# Side-chain recognition between an antibody Fv and YgiN

A surface that mixes hydrocarbon with charge poses a double problem: a partner has to cover the nonpolar groups while leaving the charged ones paired or in water. The site examined here, on the quinol monooxygenase YgiN from Hyphomicrobiales, was of this kind, with aromatic, aliphatic and charged side chains interspersed across helices and neighbouring strands.

Target sequence: MIIVAGEFRIPEDKRDAFLPAAQKVMAATRQETGCLLYTFAFDLEVAGLVRVFEKWESREALAAHFKTAHMAEWRQALSAIVVSGRSVKAYAADDGEPV

Starting antibody Fv, heavy and light variable domains: VH: EVQLVESGGGLVQPGGSLRLSCAASGFTLNIKFINWVRQAPGKGLEWVGEIMKLKTTITTHYAESVKGRFTISRDDSKNSLYLQMNSLKTEDTAVYYCARFDLLLKINGLGLDYESPWGQGTTVTVSS VL: DIVMTQTPLSLSVTPGQPASISCKSSQSLVLYFGGTALNWVLQKPGQSPQRLIYEVSNRDSGVPDRFSGSGSGTDFTLKISRVEAEDVGVYYCMQTLRKTTFGQGTKLEIK

The predicted pose of the binder on its target:
């Protein structure tokens, strides 16, 4: 299993453009084979900070994801949004334990 | 040894159809992006399309120049893929290669398959 | 589509001399967690293409260390420190991020 986790910042005046684009890519990505979880969330305390958390069954599912039309559209939408502080990483992980 | 071998090239008239085959050995096609690339006489390389299967989902992508006319399919029992070419044009005259190239998503603790085979190619000539 | 632009399109090099090929992409080839989908492919005379360099700078097995790749984002370079007769062929940069595209090719010849 692959976990993708990290963060980036958007300008506050771009929040209204970001939200519908993000919701669209999340909805499309959740339909992909091998996508177990795909979420962008605003941080509760830091304005403009977006938290990224994704789960993928395999590296190959993640590779297929990058090649989709909705990811190409997402990259285009983000080109109009000045993203800063981007730090997103992929981790090999097991299923974990309940706490 | 990983290999890809193309076959099925030949002479065909404009508007005709032809099916190319690509047989894989030394690896399974499952979960890998396999690509068709063509090279017109005296020209550079042009990507035609790709296929990947993940579980039961088949993903294909095509170059705009062939979309709607060409279809990539696979037969897992023969470890082979096919390029069905319909409504052929003289511009489709080329050597056709199948090749494996993937995004290399390097993730610590996971092995990586670095192999990127290309076949020897099969020639398609579209002429009256 | 991501456009790949190579310069020069042709090189004529005396054996033992260096060669350098530039490749520029119309978009960044960086994946959001650090990988870069840029490769170099060599097609020797009468042969099929074969990958030479993957992920900007990594040599494939059996590729001599006189070949080196470098670059970032949209600007990439392939260098051959000392050209040999066996290096003759056409060199292509290739992006594999989305709907694979190739540069126009650079034909390397020996003087």
């Amino acid at each position: 299993m692959i976990i993708v986790a990290g963060e980036f910042r958007i300008p506050e005046d771009k929040r209204d453009a970001f939200l519908p684009a993000a919701q669209k890519v999340m909805a499309a990505t959740r339909q992909e084979t091998g996508c177990l979880l795909y979420t962008f969330a605003f941080d509760l305390e830091v304005a403009g900070l977006v938290r990224v958390f994704e789960k993928w069954e395999s590296r190959e599912a993640l590779a297929a994801h990058f090649k989709t039309a909705h990811m190409a559209e997402w990259r285009q939408a983000l080109s109009a949004i000045v993203v800063s502080g981007r730090s997103v990483k992929a981790y090999a992980a097991d299923d974990g334990e309940p706490v | 040894e990983v290999q890809l071998v193309e076959s099925g090239g030949g002479l065909v008239q404009p508007g005709g159809s032809l099916r190319l085959s690509c047989a894989a050995s030394g690896f399974t096609l499952n979960i890998k992006f396999i690509n068709w690339v063509r090279q017109a006489p005296g020209k550079g390389l042009e990507w035609v399309g790709e296929i990947m299967k993940l579980k039961t989902t088949i993903t294909t992508h095509y170059a705009e120049s062939v979309k709607g006319r060409f279809t990539i399919s696979r037969d897992d029992s023969k470890n082979s893929l096919y390029l069905q070419m319909n409504s052929l044009k003289t511009e489709d005259t080329a050597v056709y290669y199948c090749a494996r190239f993937d995004l290399l998503l390097k993730i610590n603790g996971l092995g990586l398959d670095y192999e990127s085979p290309w076949g020897q190619g099969t020639t398609v000539t579209v002429s009256s | 589509d991501i456009v790949m632009t190579q310069t020069p399109l042709s090189l004529s090099v005396t054996p033992g001399q260096p060669a350098s090929i530039s490749c520029k992409s119309s978009q960044s080839l960086v994946l959001y967690f650090g990988g870069t989908a840029l490769n170099w492919v060599l097609q020797k005379p009468g042969q099929s293409p074969q990958r030479l360099i993957y992920e900007v700078s990594n040599r494939d097995s059996g590729v001599p260390d006189r070949f080196s790749g470098s670059g970032s984002g949209t600007d990439f370079t392939l260098k051959i420190s000392r050209v040999e007769a066996e290096d003759v062929g056409v060199y292509y940069c290739m992006q594999t991020l989305r709907k694979t595209t190739f540069g126009q090719g650079t034909k390397l010849e020996i003087k």

Every structure and binding outcome described here was computed, and none was measured. Residues were numbered sequentially along each chain, without an antibody numbering scheme. Each candidate was made from, and compared with, the current lead, meaning the best design up to that point.

## 1. Heavy-chain L103Y

The predicted binding outcome for heavy-chain L103Y, compared with the starting design, was a loss. In CDR-H3, Leu103 had rested against Ala63, Phe66 and Lys67 on a target helix. The tyrosine candidate could not be placed reliably, so the cause was a matter of inference: a rigid ring with a polar tip may have fitted poorly where a branched aliphatic group had sat. Leucine was retained.

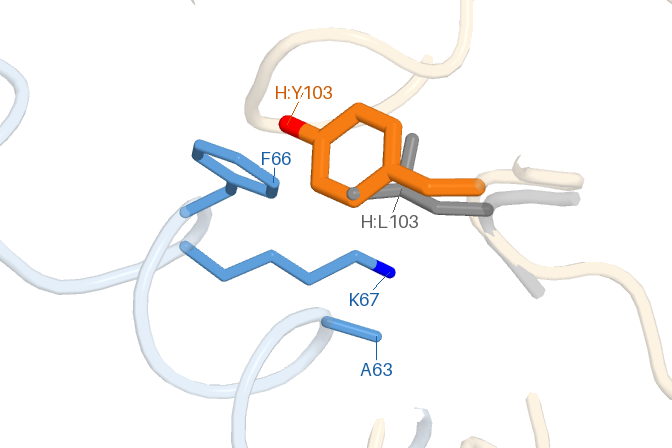
Heavy-chain L103Y, with the old side chain in gray, the new one in orange, and target Ala63, Phe66 and Lys67 in blue. These views use one predicted model apiece and draw its polar contacts as dashes; the text follows the consensus of the predictions, so the two can differ.

## 2. Heavy-chain F33Y

The heavy-chain F33Y mutant looked, in the predictions, like a long step backward. Phe33 of CDR-H1 had covered target Ala64 and Lys67, and no dependable binding geometry emerged with tyrosine. The mutation added only a hydroxyl, which suggested that the ring's tip had little spare room, or no partner to repay the cost of burying a polar group. Phenylalanine stayed.

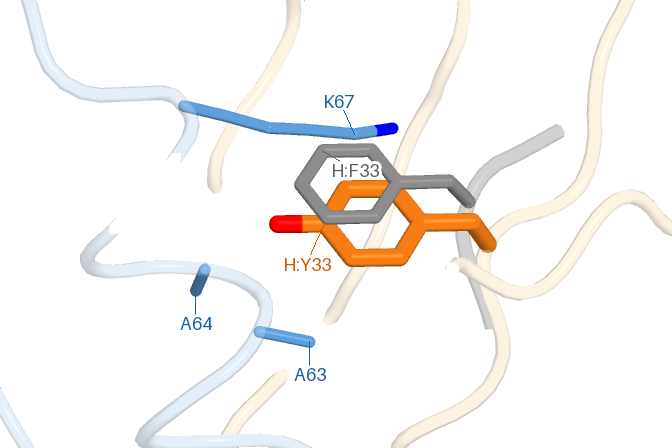
Heavy-chain F33Y beside target Ala63, Ala64 and Lys67.

## 3. Heavy-chain L54N

With L54N on the heavy chain, predicted affinity fell sharply relative to the current lead. Leu54 of CDR-H2 had lain against target Thr33 and Ala61, both of which offer methyl groups to a nonpolar neighbour. The candidate's position on the target was uncertain, but asparagine, similar in size and far more polar, probably gave up that hydrophobic contact. The mutation was discarded.

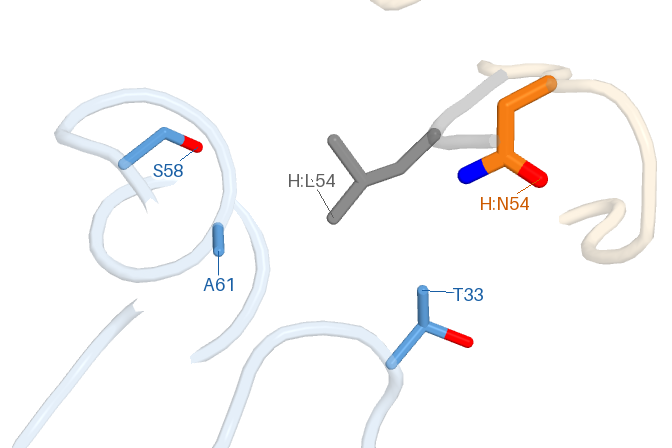
Heavy-chain L54N, laid onto the earlier design's pose, with target Thr33, Ser58 and Ala61.

## 4. Heavy-chain T57R

The heavy-chain T57R change seemed to hurt modelled binding badly. Thr57, also in CDR-H2, had touched the target's loop residue Thr33 and formed a hydrogen bond with it. Arginine yielded no trustworthy complex. Its length and positive charge may have been hard to accommodate where a short, neutral side chain had approached the target closely. The lead kept threonine.

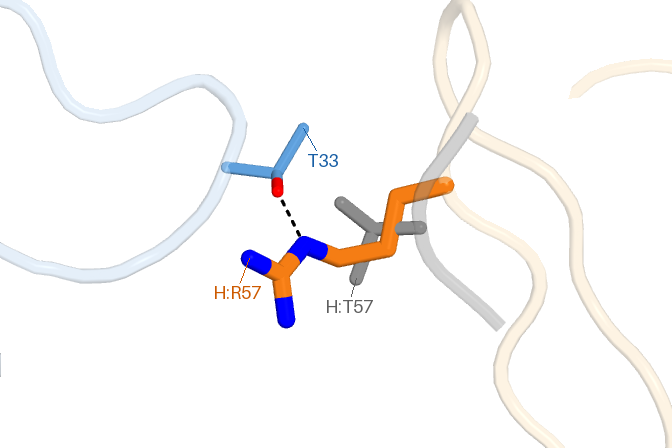
Heavy-chain T57R next to target Thr33.

## 5. Heavy-chain K55N

Predicted binding after heavy-chain K55N was far worse than that of the current lead. Lys55 had served two purposes in CDR-H2, lying against target Thr33 and forming a salt bridge with target Glu57. Asparagine is shorter and uncharged, so it plausibly served neither, although the model was too uncertain to show its contacts. Lysine remained.

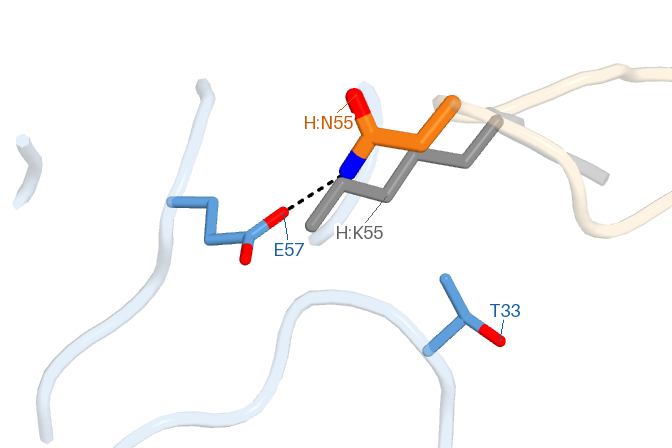
Heavy-chain K55N with target Thr33 and Glu57.

## 6. Light-chain L31K

Against the current lead, the computed outcome for light-chain L31K was a large loss. Leu31 of CDR-L1 had been one of several residues from both antibody chains gathered around target Phe66. No reliable arrangement was found with lysine. A likely explanation was the cost of drawing a charged amine out of water into this nonpolar cluster. The candidate was set aside.

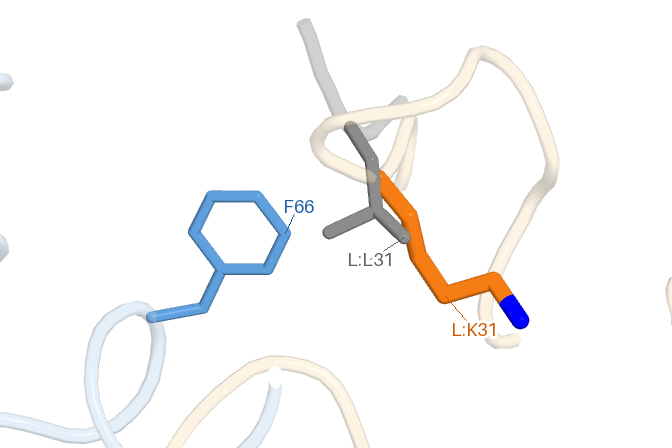
Light-chain L31K, superimposed on the earlier design's pose, with target Phe66.

## 7. Heavy-chain L105G

The heavy-chain L105G mutant looked like a severe setback for predicted binding. Leu105 of CDR-H3 had spanned target Arg59, Leu62, Ala63 and Phe66 along one helical face, while its backbone made a hydrogen bond to Arg59. The glycine candidate had no well-defined placement. Removing the side chain presumably uncovered that face and may also have loosened the loop. Leucine was kept.

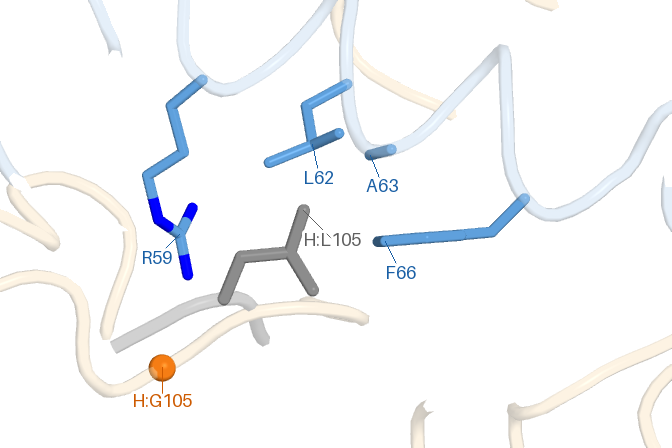
Heavy-chain L105G alongside target Arg59, Leu62, Ala63 and Phe66.

## 8. Heavy-chain I31G

With I31G on the heavy chain, predicted affinity increased over that of the current lead. Ile31 of CDR-H1 had pressed against target Glu60, which glycine only grazed. Elsewhere, heavy-chain Asn108 gained a backbone-to-backbone hydrogen bond with target Ala90 and contact with target Tyr91. Heavy-chain Met52 left Glu60, and heavy-chain Leu105 lost its hydrogen bond to target Arg59.

A bulky hydrocarbon is a poor neighbour for a carboxylate, so its removal may have improved the glutamate's hydration or let the Fv settle differently. This candidate became the lead.

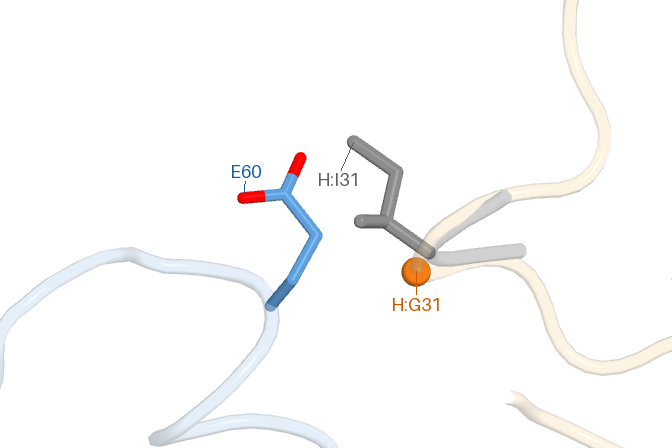
Heavy-chain I31G near target Glu60.

## 9. Light-chain F33I

The light-chain F33I change seemed to help predicted binding greatly. In CDR-L1, Phe33 had contacted target Val4, Leu62, Phe66, Val88, Lys89 and Ala90, of which isoleucine kept Val4, Phe66 and Ala90. Meanwhile, light-chain Tyr32 reached target Glu54 and hydrogen-bonded to target His65, and heavy-chain Leu105 gained contact with target Arg59.

The smaller side chain may have preserved the useful hydrophobic contact while allowing its neighbours to seat better. Touching more of the target had evidently not meant fitting it better. The mutation was carried forward.

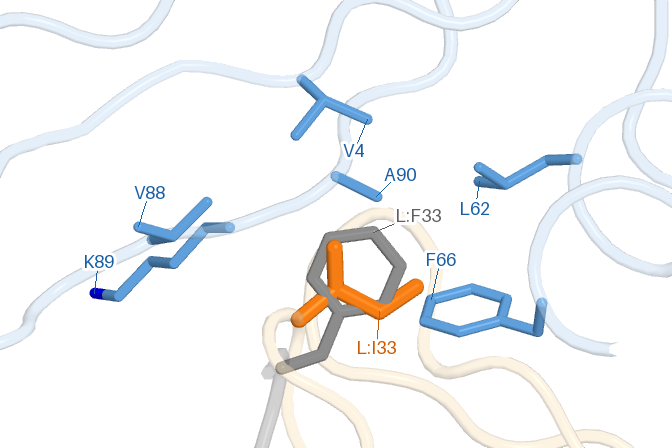
Light-chain F33I among target Val4, Leu62, Phe66, Val88, Lys89 and Ala90.

## 10. Light-chain R98Y

Modelled binding after light-chain R98Y was better than that of the current lead. Arg98 of CDR-L3 had touched target Ala69 and Ala72. Tyrosine kept both and extended to target Lys67 and Thr68. A neutral ring probably suited these small side chains, and it also removed a positive charge from the neighbourhood of the target lysine. Tyrosine entered the lead.

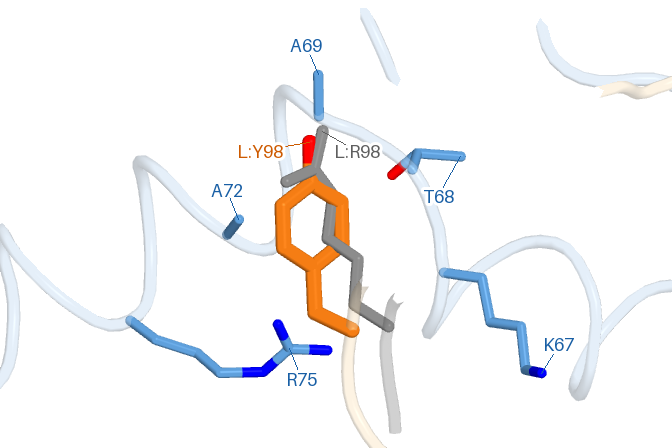
Light-chain R98Y with target Lys67, Thr68, Ala69, Ala72 and Arg75.

## 11. Light-chain Y32E

The predicted outcome for light-chain Y32E, set against the current lead, was a gain. Tyr32 of CDR-L1 had hydrogen-bonded to target Glu54 and His65 and touched Phe66, Met71 and Val88. Glutamate stayed against target Phe66 and Met71, formed a salt bridge with Arg75 and made a backbone hydrogen bond to Arg86.

Heavy-chain Met52 regained target Glu60, while target Lys67 lost its contact with heavy-chain His61 and its salt bridge with heavy-chain Asp102. Placing an acid beside the target's arginines appeared to outweigh the interactions surrendered. The mutation was adopted.

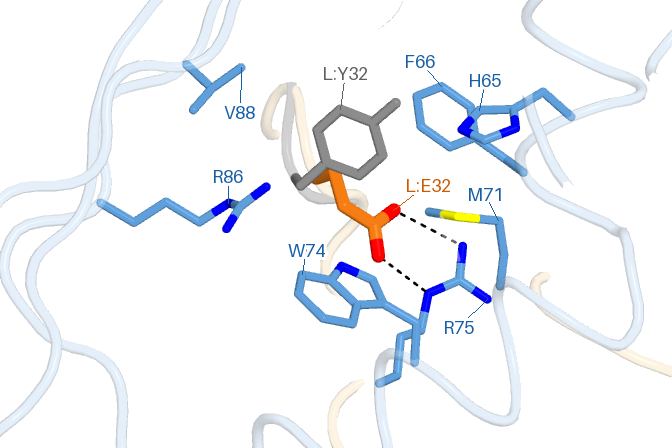
Light-chain Y32E amid target His65, Phe66, Met71, Trp74, Arg75, Arg86 and Val88.

## 12. Light-chain G34A

The light-chain G34A mutant looked like a major step backward in computed binding. Gly34 of CDR-L1 had merely brushed target Val88, and alanine made no consistent contact, so direct interactions did not explain the result. Light-chain Ile33 gained target Leu62 and Lys89, but heavy-chain Ile107 lost target Arg59 and Ala90, and heavy-chain Met52 lost target Glu60. Glycine may have allowed a loop conformation that even a methyl group disturbed. It was retained.

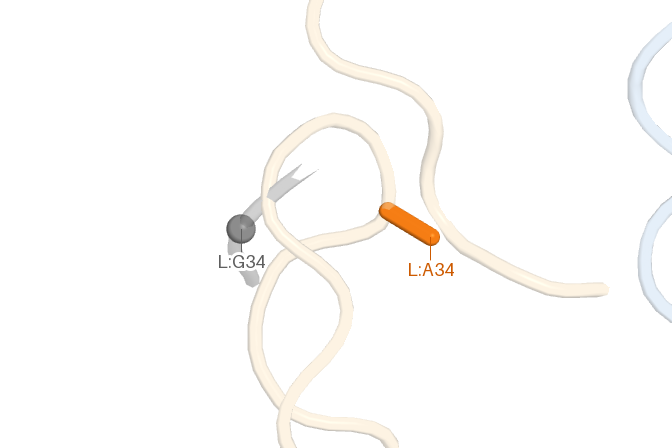
Light-chain G34A, with the old binder laid onto the new pose and no target residue near enough to be drawn.

## 13. Heavy-chain N108P

With N108P on the heavy chain, predicted affinity roughly matched that of the current lead. Asn108 of CDR-H3 had hydrogen-bonded to the target backbone at Ala90 and Ala92 and lain against Tyr91 and Ala92. Proline, which lacks both a backbone NH and a side-chain amide, scarcely reached this strand.

New contacts may have compensated: heavy-chain Leu103 met target Ala63, and heavy-chain Leu110 met target Arg59 and Ala92. Asparagine stayed in the lead.

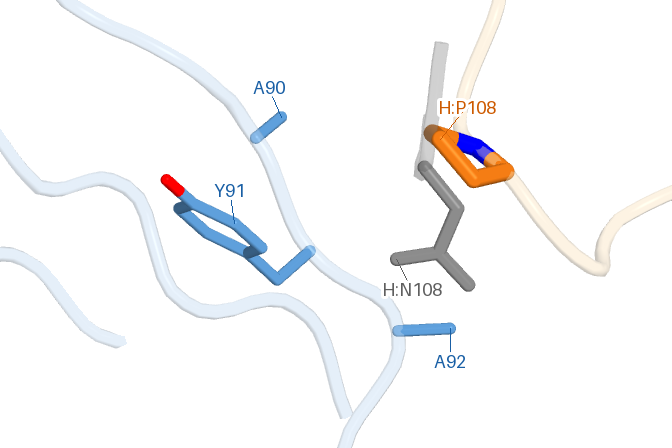
Heavy-chain N108P beside target Ala90, Tyr91 and Ala92.

## 14. Light-chain E32F

The light-chain E32F change seemed to hurt predicted binding. Phenylalanine kept the backbone hydrogen bond to target Arg86 and lay against target Phe8, Leu78, Arg86 and Val88, giving up Phe66, Met71 and the Arg75 salt bridge. CDR-H3 contacts also shifted, with heavy-chain Leu105 losing target Arg59 and heavy-chain Gly111 gaining a backbone hydrogen bond to it.

Both aromatic residues tried here ranked below glutamate, suggesting that charge pairing was worth more than added nonpolar surface. Glutamate was kept.

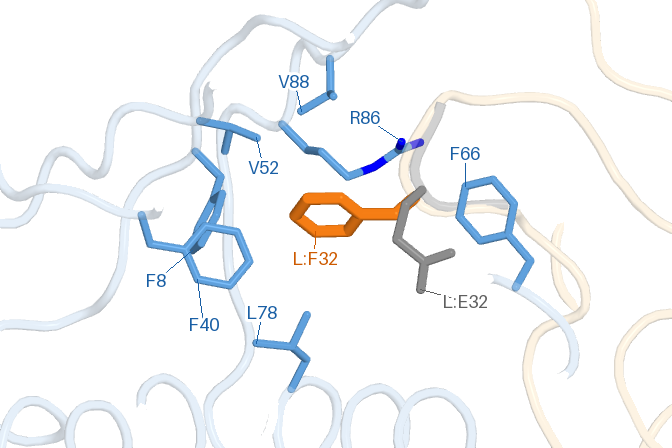
Light-chain E32F with target Phe8, Phe40, Val52, Phe66, Leu78, Arg86 and Val88.

## 15. Heavy-chain L112G

Expected binding after heavy-chain L112G was on par with that of the current lead. Leucine and glycine at this CDR-H3 position each made only glancing contact with target Arg59. In contrast to heavy-chain Leu105, this side chain covered little of the target, which probably explained why it could be spared. The lead was unchanged.

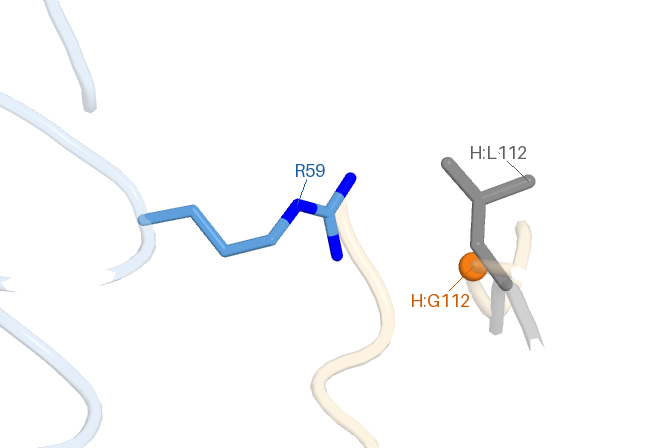
Heavy-chain L112G near target Arg59.

## 16. Heavy-chain E50W

The modelled outcome for heavy-chain E50W, relative to the current lead, was a wash. Glu50 of CDR-H2 had formed a salt bridge with target Lys67, whereas tryptophan leaned against that residue. Light-chain Thr96 gained a backbone hydrogen bond to the same lysine, and heavy-chain Leu105 lost its own to target Arg59. Lysine offers both a charged tip and a hydrocarbon stem, so one kind of contact may have replaced the other. Glutamate remained.

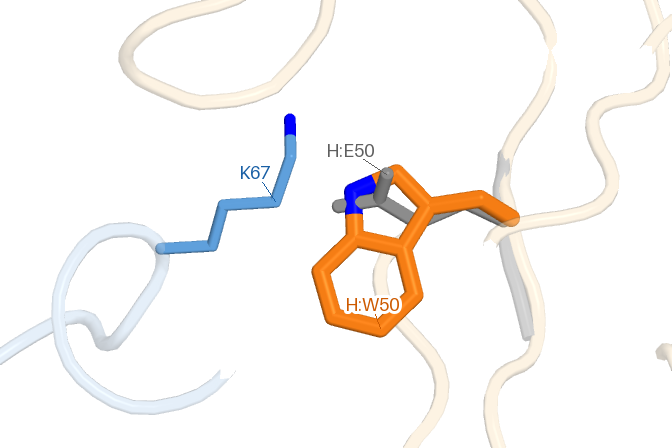
Heavy-chain E50W next to target Lys67.

## 17. Heavy-chain T57S

The heavy-chain T57S mutant looked about even with the current lead in predicted binding. Serine touched target Thr33 without the hydrogen bond that threonine had made, and heavy-chain Met52 lost contact with target Glu60. That bond therefore seemed dispensable, pointing to bulk or charge as the likelier trouble with arginine at this CDR-H2 position. Threonine was retained.

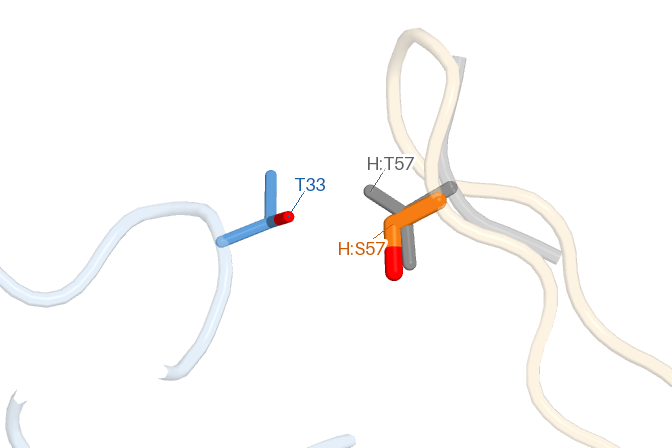
Heavy-chain T57S beside target Thr33.

## The resulting design and the preferences of the site

The best design overall was candidate 11, which combined heavy-chain I31G with light-chain F33I, R98Y and Y32E. Its predicted binding was far better than that of the starting design, and its interface was modelled with confidence.

Final sequence: VH: EVQLVESGGGLVQPGGSLRLSCAASGFTLNGKFINWVRQAPGKGLEWVGEIMKLKTTITTHYAESVKGRFTISRDDSKNSLYLQMNSLKTEDTAVYYCARFDLLLKINGLGLDYESPWGQGTTVTVSS VL: DIVMTQTPLSLSVTPGQPASISCKSSQSLVLEIGGTALNWVLQKPGQSPQRLIYEVSNRDSGVPDRFSGSGSGTDFTLKISRVEAEDVGVYYCMQTLYKTTFGQGTKLEIK

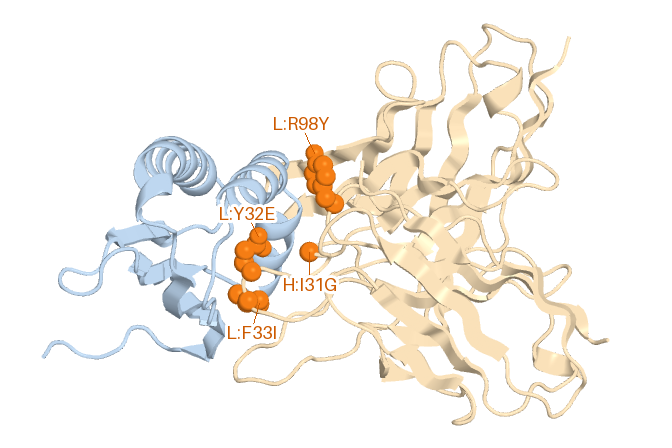
The whole final complex, with the target in pale blue, the binder in pale orange and the side chains that differ from the start as orange spheres.

The predictions favored closely fitted nonpolar side chains along the target helix from Arg59 to Lys67, especially around Phe66. Heavy-chain Phe33, Leu54, Leu103 and Leu105 supplied them, together with light-chain Leu31 and Ile33, while heavy-chain Ile107 reached the adjoining strands. Around this core, they favored a positive charge at heavy-chain position 55 for target Glu57, an acid at light-chain position 32 for target Arg75, and tyrosine at light-chain position 98. Small residues were preferred elsewhere: glycine at heavy-chain position 31 and light-chain position 34, and threonine or serine at heavy-chain position 57. Heavy-chain positions 50, 108 and 112 each tolerated the one replacement tried.

On the same predictions, the changes to avoid were adding polarity or charge to the nonpolar core, stripping away a core side chain, giving up the charge pairs with target Glu57 and Arg75, and adding bulk where a smaller residue sufficed.